Engineer: How does an antibody grip a site built mostly from polar and charged residues? Their hydrogen-bonding groups already have water as a partner, so a binder has to replace whatever it displaces. Our target is a carboxypeptidase regulatory-like domain-containing protein from Burkholderiaceae, possibly just one domain of it.

The target sequence is: MQYLRNVSRFAVAAALAAGLAAGATGAYAQSDGLPAARQQGDVTFVSGGVGQDESTAFQRNEPKWPLALRFTGKGGEFLADVHVRIVDGKGAEVLKTDARGPYMLVKVPPGRYTVQASYQGSDESRAVTVGAKGGAKAAFQWSAQ

The starting antibody Fv is: VH: QVQLQESGPGLVKPSETLSLTCTVSGFPVSTSDLHWVRQAPGKGLEWLGVIKASGITYYNTPFTSRLTISVDTSKNQFSLKLSSVTAADTAVYYCARQSNFAFAHWGQGTLVTVSS VL: EIVLTQSPDFQSVTPKEKVTITCRASQSYLGELHWYQQKPDQSPKLLIKHVSELQSGIPSRFSGSGSGTDFTLTINSLEAEDAATYYCQQSAATPYTFGQGTKLEIK

Computed backbone of the complex, before any changes:
Amino acid sequence: MQYLRNVSRFAVAAALAAGLAAGATGAYAQSDGLPAARQQGDVTFVSGGVGQDESTAFQRNEPKWPLALRFTGKGGEFLADVHVRIVDGKGAEVLKTDARGPYMLVKVPPGRYTVQASYQGSDESRAVTVGAKGGAKAAFQWSAQ
Amino acid sequence: QVQLQESGPGLVKPSETLSLTCTVSGFPVSTSDLHWVRQAPGKGLEWLGVIKASGITYYNTPFTSRLTISVDTSKNQFSLKLSSVTAADTAVYYCARQSNFAFAHWGQGTLVTVSS
Amino acid sequence: EIVLTQSPDFQSVTPKEKVTITCRASQSYLGELHWYQQKPDQSPKLLIKHVSELQSGIPSRFSGSGSGTDFTLTINSLEAEDAATYYCQQSAATPYTFGQGTKLEIK
Repeated sequence: MQYLRNVSRFAVAAALAAGLAAGATGAYAQSDGLPAARQQGDVTFVSGGVGQDESTAFQRNEPKWPLALRFTGKGGEFLADVHVRIVDGKGAEVLKTDARGPYMLVKVPPGRYTVQASYQGSDESRAVTVGAKGGAKAAFQWSAQ
Repeated sequence: QVQLQESGPGLVKPSETLSLTCTVSGFPVSTSDLHWVRQAPGKGLEWLGVIKASGITYYNTPFTSRLTISVDTSKNQFSLKLSSVTAADTAVYYCARQSNFAFAHWGQGTLVTVSS
Repeated sequence: EIVLTQSPDFQSVTPKEKVTITCRASQSYLGELHWYQQKPDQSPKLLIKHVSELQSGIPSRFSGSGSGTDFTLTINSLEAEDAATYYCQQSAATPYTFGQGTKLEIK
């Protein structure tokens, strides 16, 4: 009750779709069914997975990316306003962004990272090691709606 | 409009239990990581513990045997109980809400004096 | 446990000058280092989160920097209202910890 699913989908989808439409068109090099990749500093990432086709594309691509993230609510639902911050082993921020769906794929060099995810004052942190072969994963689930 | 407000007795006798309540508004108590922090007179800030939105608690090491943090969702409150208090537990007690890993919202603080 | 050591403990400063406060962590950690201001008889106030991100409503004369174990709060062109005690705080690992505080007074 305290956090409505409809608000989360509306807020995230509406705001990010406007930005994604500018950068997520077919001009992107992603023929794998993913939204257009985005770049922040040296980090390439993709965020989305709303809807069956897109979520299937993310799941299929997770093993191919250095780091795959998942963000879900109590019932496995997409959450709005998950704030994501990734920090390397030296404590430097390498990515700071808001999730646009339950999935995120991140291209970072091999190394140790901490993935920080914040949703409505509930903050979770996962240490993850990204290897040369890729396929590192971190999943976050919140009990709050 | 997020607000937190501490309440409880200002005077507690040694060996008894210090009990405080933080009433929150502007967010559901069950959706946030919620903290207690204290400050002895003239001293720095000391983190006591957290109750996470999941219900999991973490307590600072010196307090693991004496401290309980709990939530009452029906009243939108969370509470602190510190057992077997001594004069060393005299402090201003703050409740705080974590947002994106930082304590962005604090109560005004309430002084608790432990004295005979 | 991550111990945070601030320097200096106390500083008397002249208005309009630059002030630098350091916070050193006992071990390298993941960058959840935040700065708070506390004026007498008031609750702490968040100034900077995530090392360098200025909190909404905080004047731009405040800034933060650092990485690894060494972090800095800077006040460019100090104002009289900045007289307060400043704390660094980490929320990367439980137990969360604060620095011992740095008291700034106006000369």

Analyst: The site spans several strands and nearby loops. All structures and binding effects here are computed predictions, with no experimental measurements behind them. Numbering runs sequentially along each chain rather than following an antibody scheme. Each candidate is compared with the template, meaning the best design so far.

Engineer: What does VH P28S, in CDR-H1, do?

Analyst: It comes out about level in the prediction. Neither proline nor serine keeps a steady contact with the target, which may be why exchanging a rigid ring for a small polar side chain matters little. The template keeps proline.

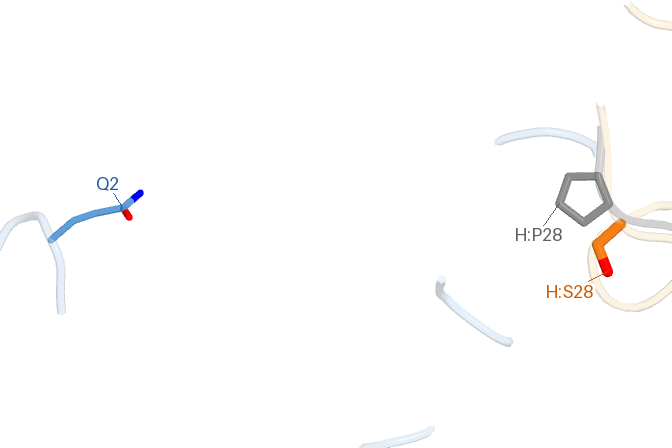
VH P28S with target Q2, showing the old side chain in gray, the new one in orange and the target in blue. These views use one predicted model apiece and draw its polar contacts as dashes; the text counts only contacts that most of the models share.

Engineer: And VH D33N, in the same loop?

Analyst: That candidate is far less likely to bind, by the model. VH D33 makes a backbone-to-backbone hydrogen bond with target G121 and also bonds to the backbone of target D123, despite their like charges. Asparagine removes the charge at similar size, but the model cannot place this antibody reliably. The carboxylate may be worth more than its repulsion costs.

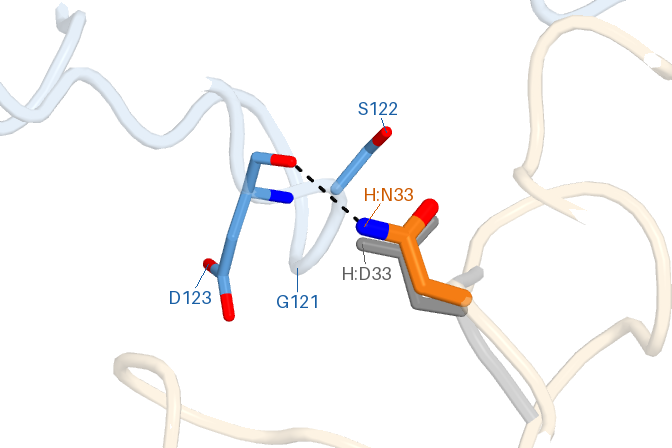
VH D33N with target G121, S122 and D123.

Engineer: What about VH F101H, in CDR-H3?

Analyst: It is expected to hurt badly. The phenylalanine rests against target Q116, D123 and E124, while its backbone bonds to D123. With histidine, no dependable binding arrangement emerges. I infer that even these polar residues offer a surface better covered by a larger, nonpolar ring.

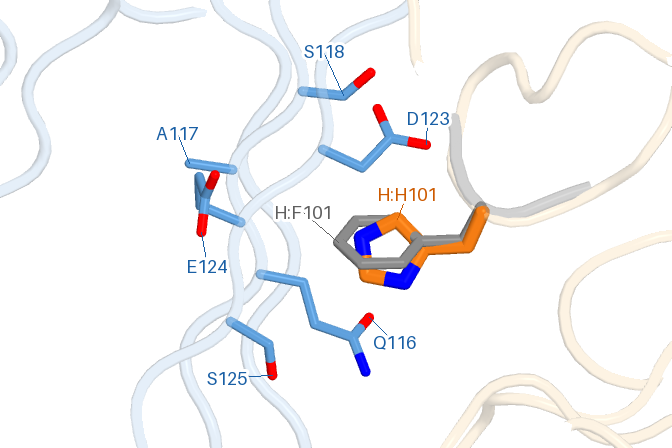
VH F101H laid onto the template's pose, with target Q116, S118, D123 and E124.

Engineer: How does VH D33G fare?

Analyst: It falls far behind in the prediction. Glycine could in principle keep the backbone bond to target G121, yet the antibody's position becomes uncertain. That suggests the aspartate side chain matters, though glycine's flexibility could also unsettle the loop.

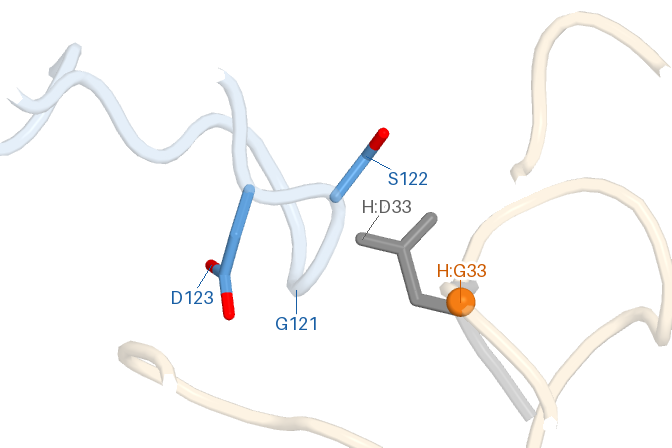
VH D33G beside target G121, S122 and D123.

Engineer: What happens with VH T31S, also in CDR-H1?

Analyst: Predicted binding is essentially unchanged. Threonine only brushes target Y119 through S122 and A144, and serine still grazes Q120 through S122. The missing methyl group seems to contribute little, and threonine stays.

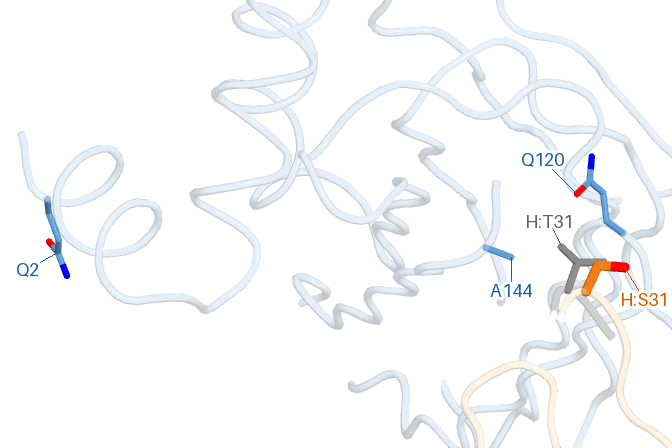
VH T31S with target Q2, Q120 and A144.

Engineer: And VH R97F, at the base of CDR-H3?

Analyst: This mutation is predicted to destabilize the complex greatly. Arginine donates a hydrogen bond to the backbone of target Q120, which a phenyl ring cannot do. The candidate has no trustworthy pose, so I cannot separate the loss of that bond from a change in the loop's support.

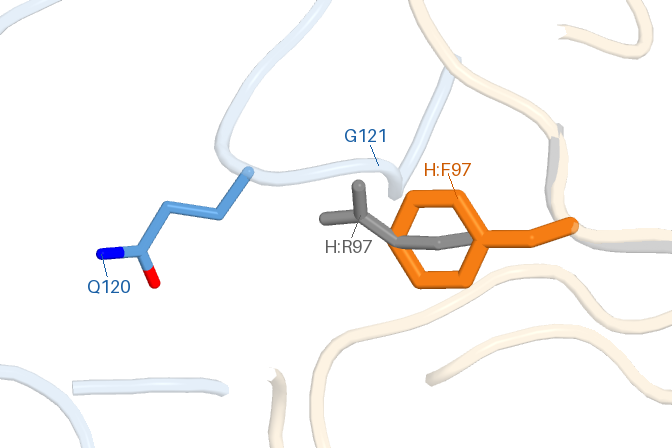
VH R97F overlaid on the template's pose, with target Q120 and G121.

Engineer: What does VH N100Q do, further along CDR-H3?

Analyst: It comes out far ahead in the prediction. Both residues bond through their backbone to target D123, but asparagine lies against target S118, whereas glutamine lies against target H83. The extra methylene plausibly lets the same amide reach a better resting place on the histidine. This candidate becomes the template.

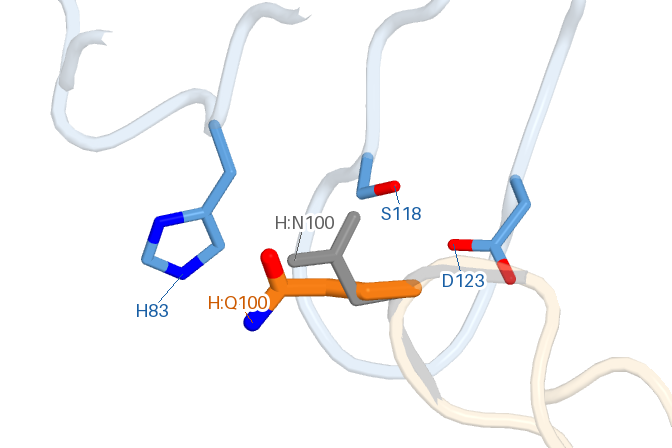
VH N100Q with target H83, S118 and D123.

Engineer: How about VH A53Y, in CDR-H2?

Analyst: By the model, it is much less likely to bind than the new template. Alanine only skims target S122. Tyrosine presses against target S122, E124 and W142 and hydrogen-bonds to E124, while the VH T31 backbone gains a bond to S122. However, VH D33 loses its bond to the target D123 backbone, and VL L30 loses contact with target G89. The bulky ring may shift the antibody away from interactions worth more than those it adds.

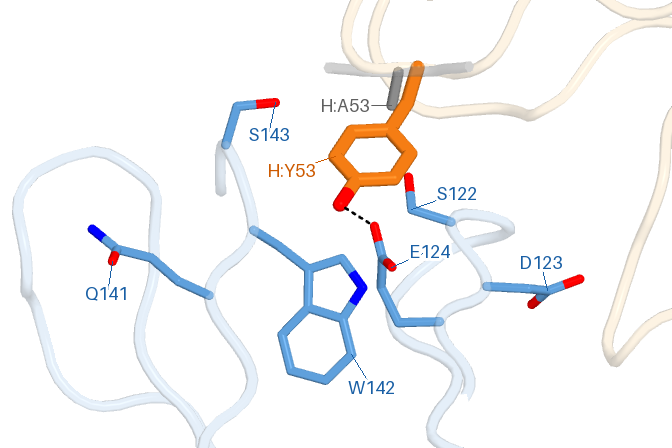
VH A53Y with target residues including S122, D123, E124 and W142.

Engineer: And VH Q100Y?

Analyst: That comes out behind in the prediction. Tyrosine keeps glutamine's backbone bond to target D123 and its contact with target H83, adding a hydrogen bond to H83 and contact with S118. Elsewhere, VL L30 parts from target G89. These contacts do not clearly explain the result, although a rigid ring may fit less comfortably than a flexible amide. Glutamine stays.

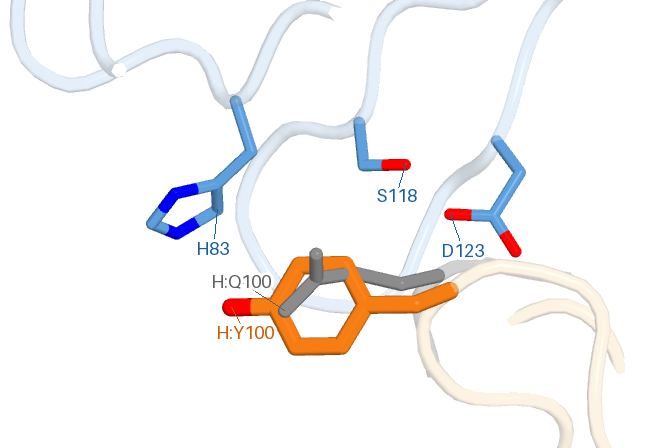
VH Q100Y beside target H83, S118 and D123.

Engineer: What follows from VH K52H, in CDR-H2?

Analyst: It is expected to hurt a great deal. Lysine reaches the backbone of target D123 with a hydrogen bond, and the histidine candidate finds no convincing placement. Being shorter and mostly neutral, histidine probably supplies neither the reach nor the positive charge that suits this acidic patch.

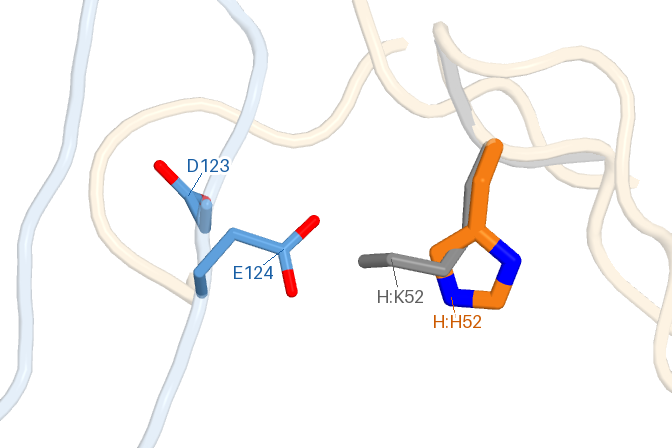
VH K52H laid onto the template's pose, with target D123 and E124.

Engineer: What about VH D33H?

Analyst: The prediction puts it far behind. Histidine still bonds to the backbone of target D123 and leans on that residue, but aspartate's backbone bond to target G121 is gone. Its neighbours suffer too: VH S32 loses its packing against G121, VH K52 its bond to D123, and VH Q98 its packing against D123. The ring appears to disturb a shared network.

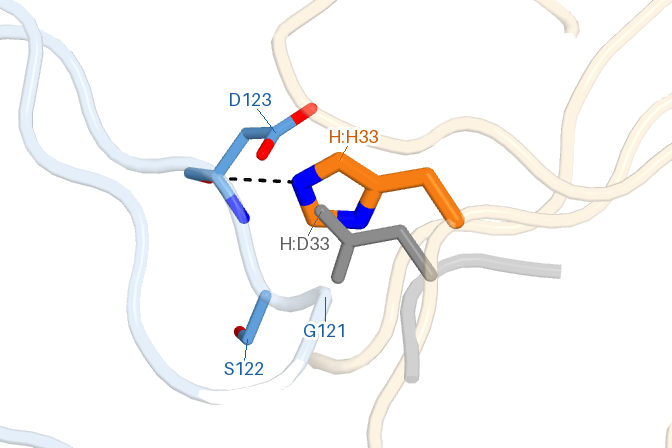
VH D33H with target G121, S122 and D123.

Engineer: How does VL E32N, in CDR-L1, compare?

Analyst: It is predicted to stabilize the complex, and joins VH N100Q in the template. Glutamate forms a salt bridge with target R85, and both touches and hydrogen-bonds to target Q116. Asparagine hydrogen-bonds to both, giving up the salt bridge and the packing. A neutral amide may cost less to pull out of water, though the contacts alone do not establish why it is favored. VL L30 loses target G89 here as well, so that contact seems dispensable.

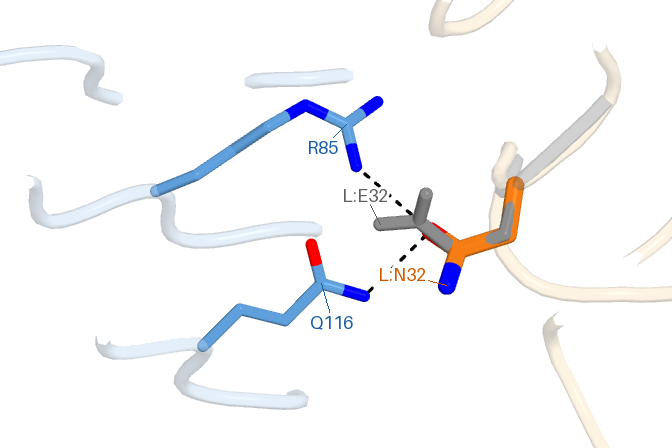
VL E32N with target R85 and Q116.

Engineer: And VH D33S?

Analyst: Binding is far less likely, by the model. Serine holds neither of aspartate's bonds to target G121 and D123, and VH K52 also loses its bond to the D123 backbone. With asparagine, glycine and histidine also far behind, I infer that the carboxylate helps organize this region, perhaps by positioning that lysine.

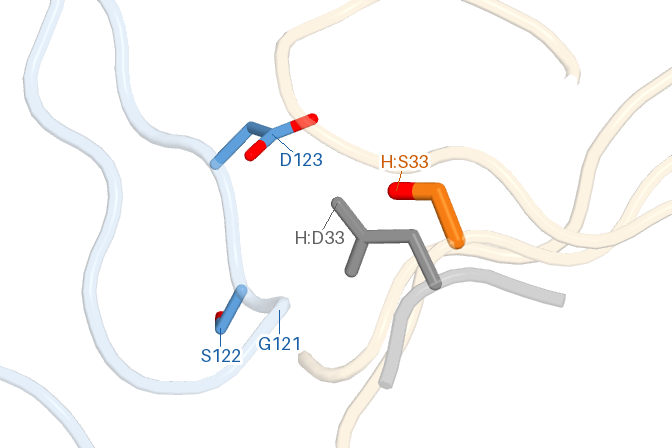
VH D33S beside target G121, S122 and D123.

Engineer: What does VH S32R do, next door in CDR-H1?

Analyst: It is predicted to destabilize the complex severely. Like serine, arginine sits against target G121, and it adds a hydrogen bond to the backbone of target Q120. But VH D33 loses its backbone bond to G121. Accommodating the long side chain may pull the two backbones out of alignment.

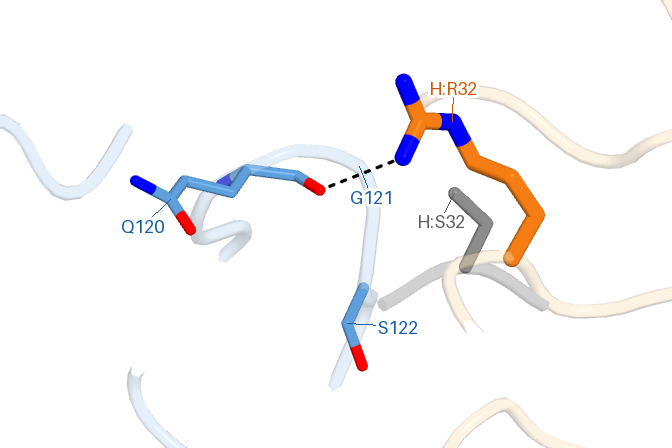
VH S32R with target Q120, G121 and S122.

Engineer: Which design ranks highest overall?

Analyst: The one carrying VH N100Q and VL E32N. It comes out far ahead of the start in the prediction, with moderate confidence in its modelled interface.

Its sequence is: VH: QVQLQESGPGLVKPSETLSLTCTVSGFPVSTSDLHWVRQAPGKGLEWLGVIKASGITYYNTPFTSRLTISVDTSKNQFSLKLSSVTAADTAVYYCARQSQFAFAHWGQGTLVTVSS VL: EIVLTQSPDFQSVTPKEKVTITCRASQSYLGNLHWYQQKPDQSPKLLIKHVSELQSGIPSRFSGSGSGTDFTLTINSLEAEDAATYYCQQSAATPYTFGQGTKLEIK

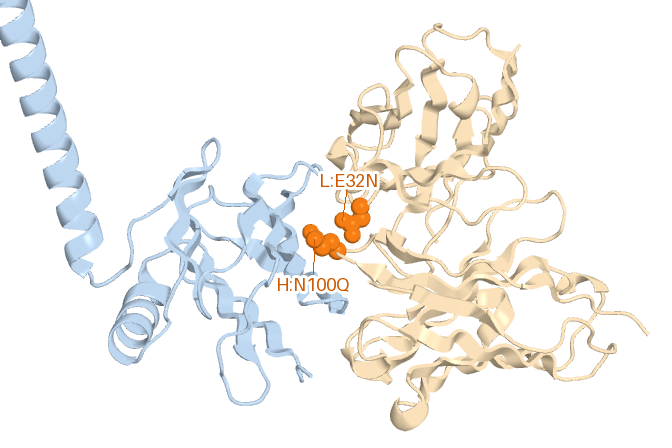
The whole final complex, with the target pale blue, the binder pale orange and the side chains of VH N100Q and VL E32N as orange spheres.

Engineer: So what does this target want from a binder?

Analyst: The predictions favor closely aligned hydrogen bonds around target G121 and D123. That means aspartate at VH 33, lysine at VH 52 and a small residue at VH 32, with VH Q98 also bonding to D123. In CDR-H3 they favor glutamine at VH 100 against target H83 and a nonpolar ring at VH 101. Arginine is preferred to phenylalanine at VH 97, although its bond to target Q120 is not among the final design's contacts.

Facing target R85 and Q116, they favor a short neutral amide at VL 32. VL G31 and H50 also engage R85, and VL E53 pairs with target K96, but no candidate tests those positions.

The things to avoid, by the model, are replacing VH D33 merely because it sits near a like charge, and adding bulk at VH 32 or 53, where new contacts come at the expense of existing bonds to the target's backbone.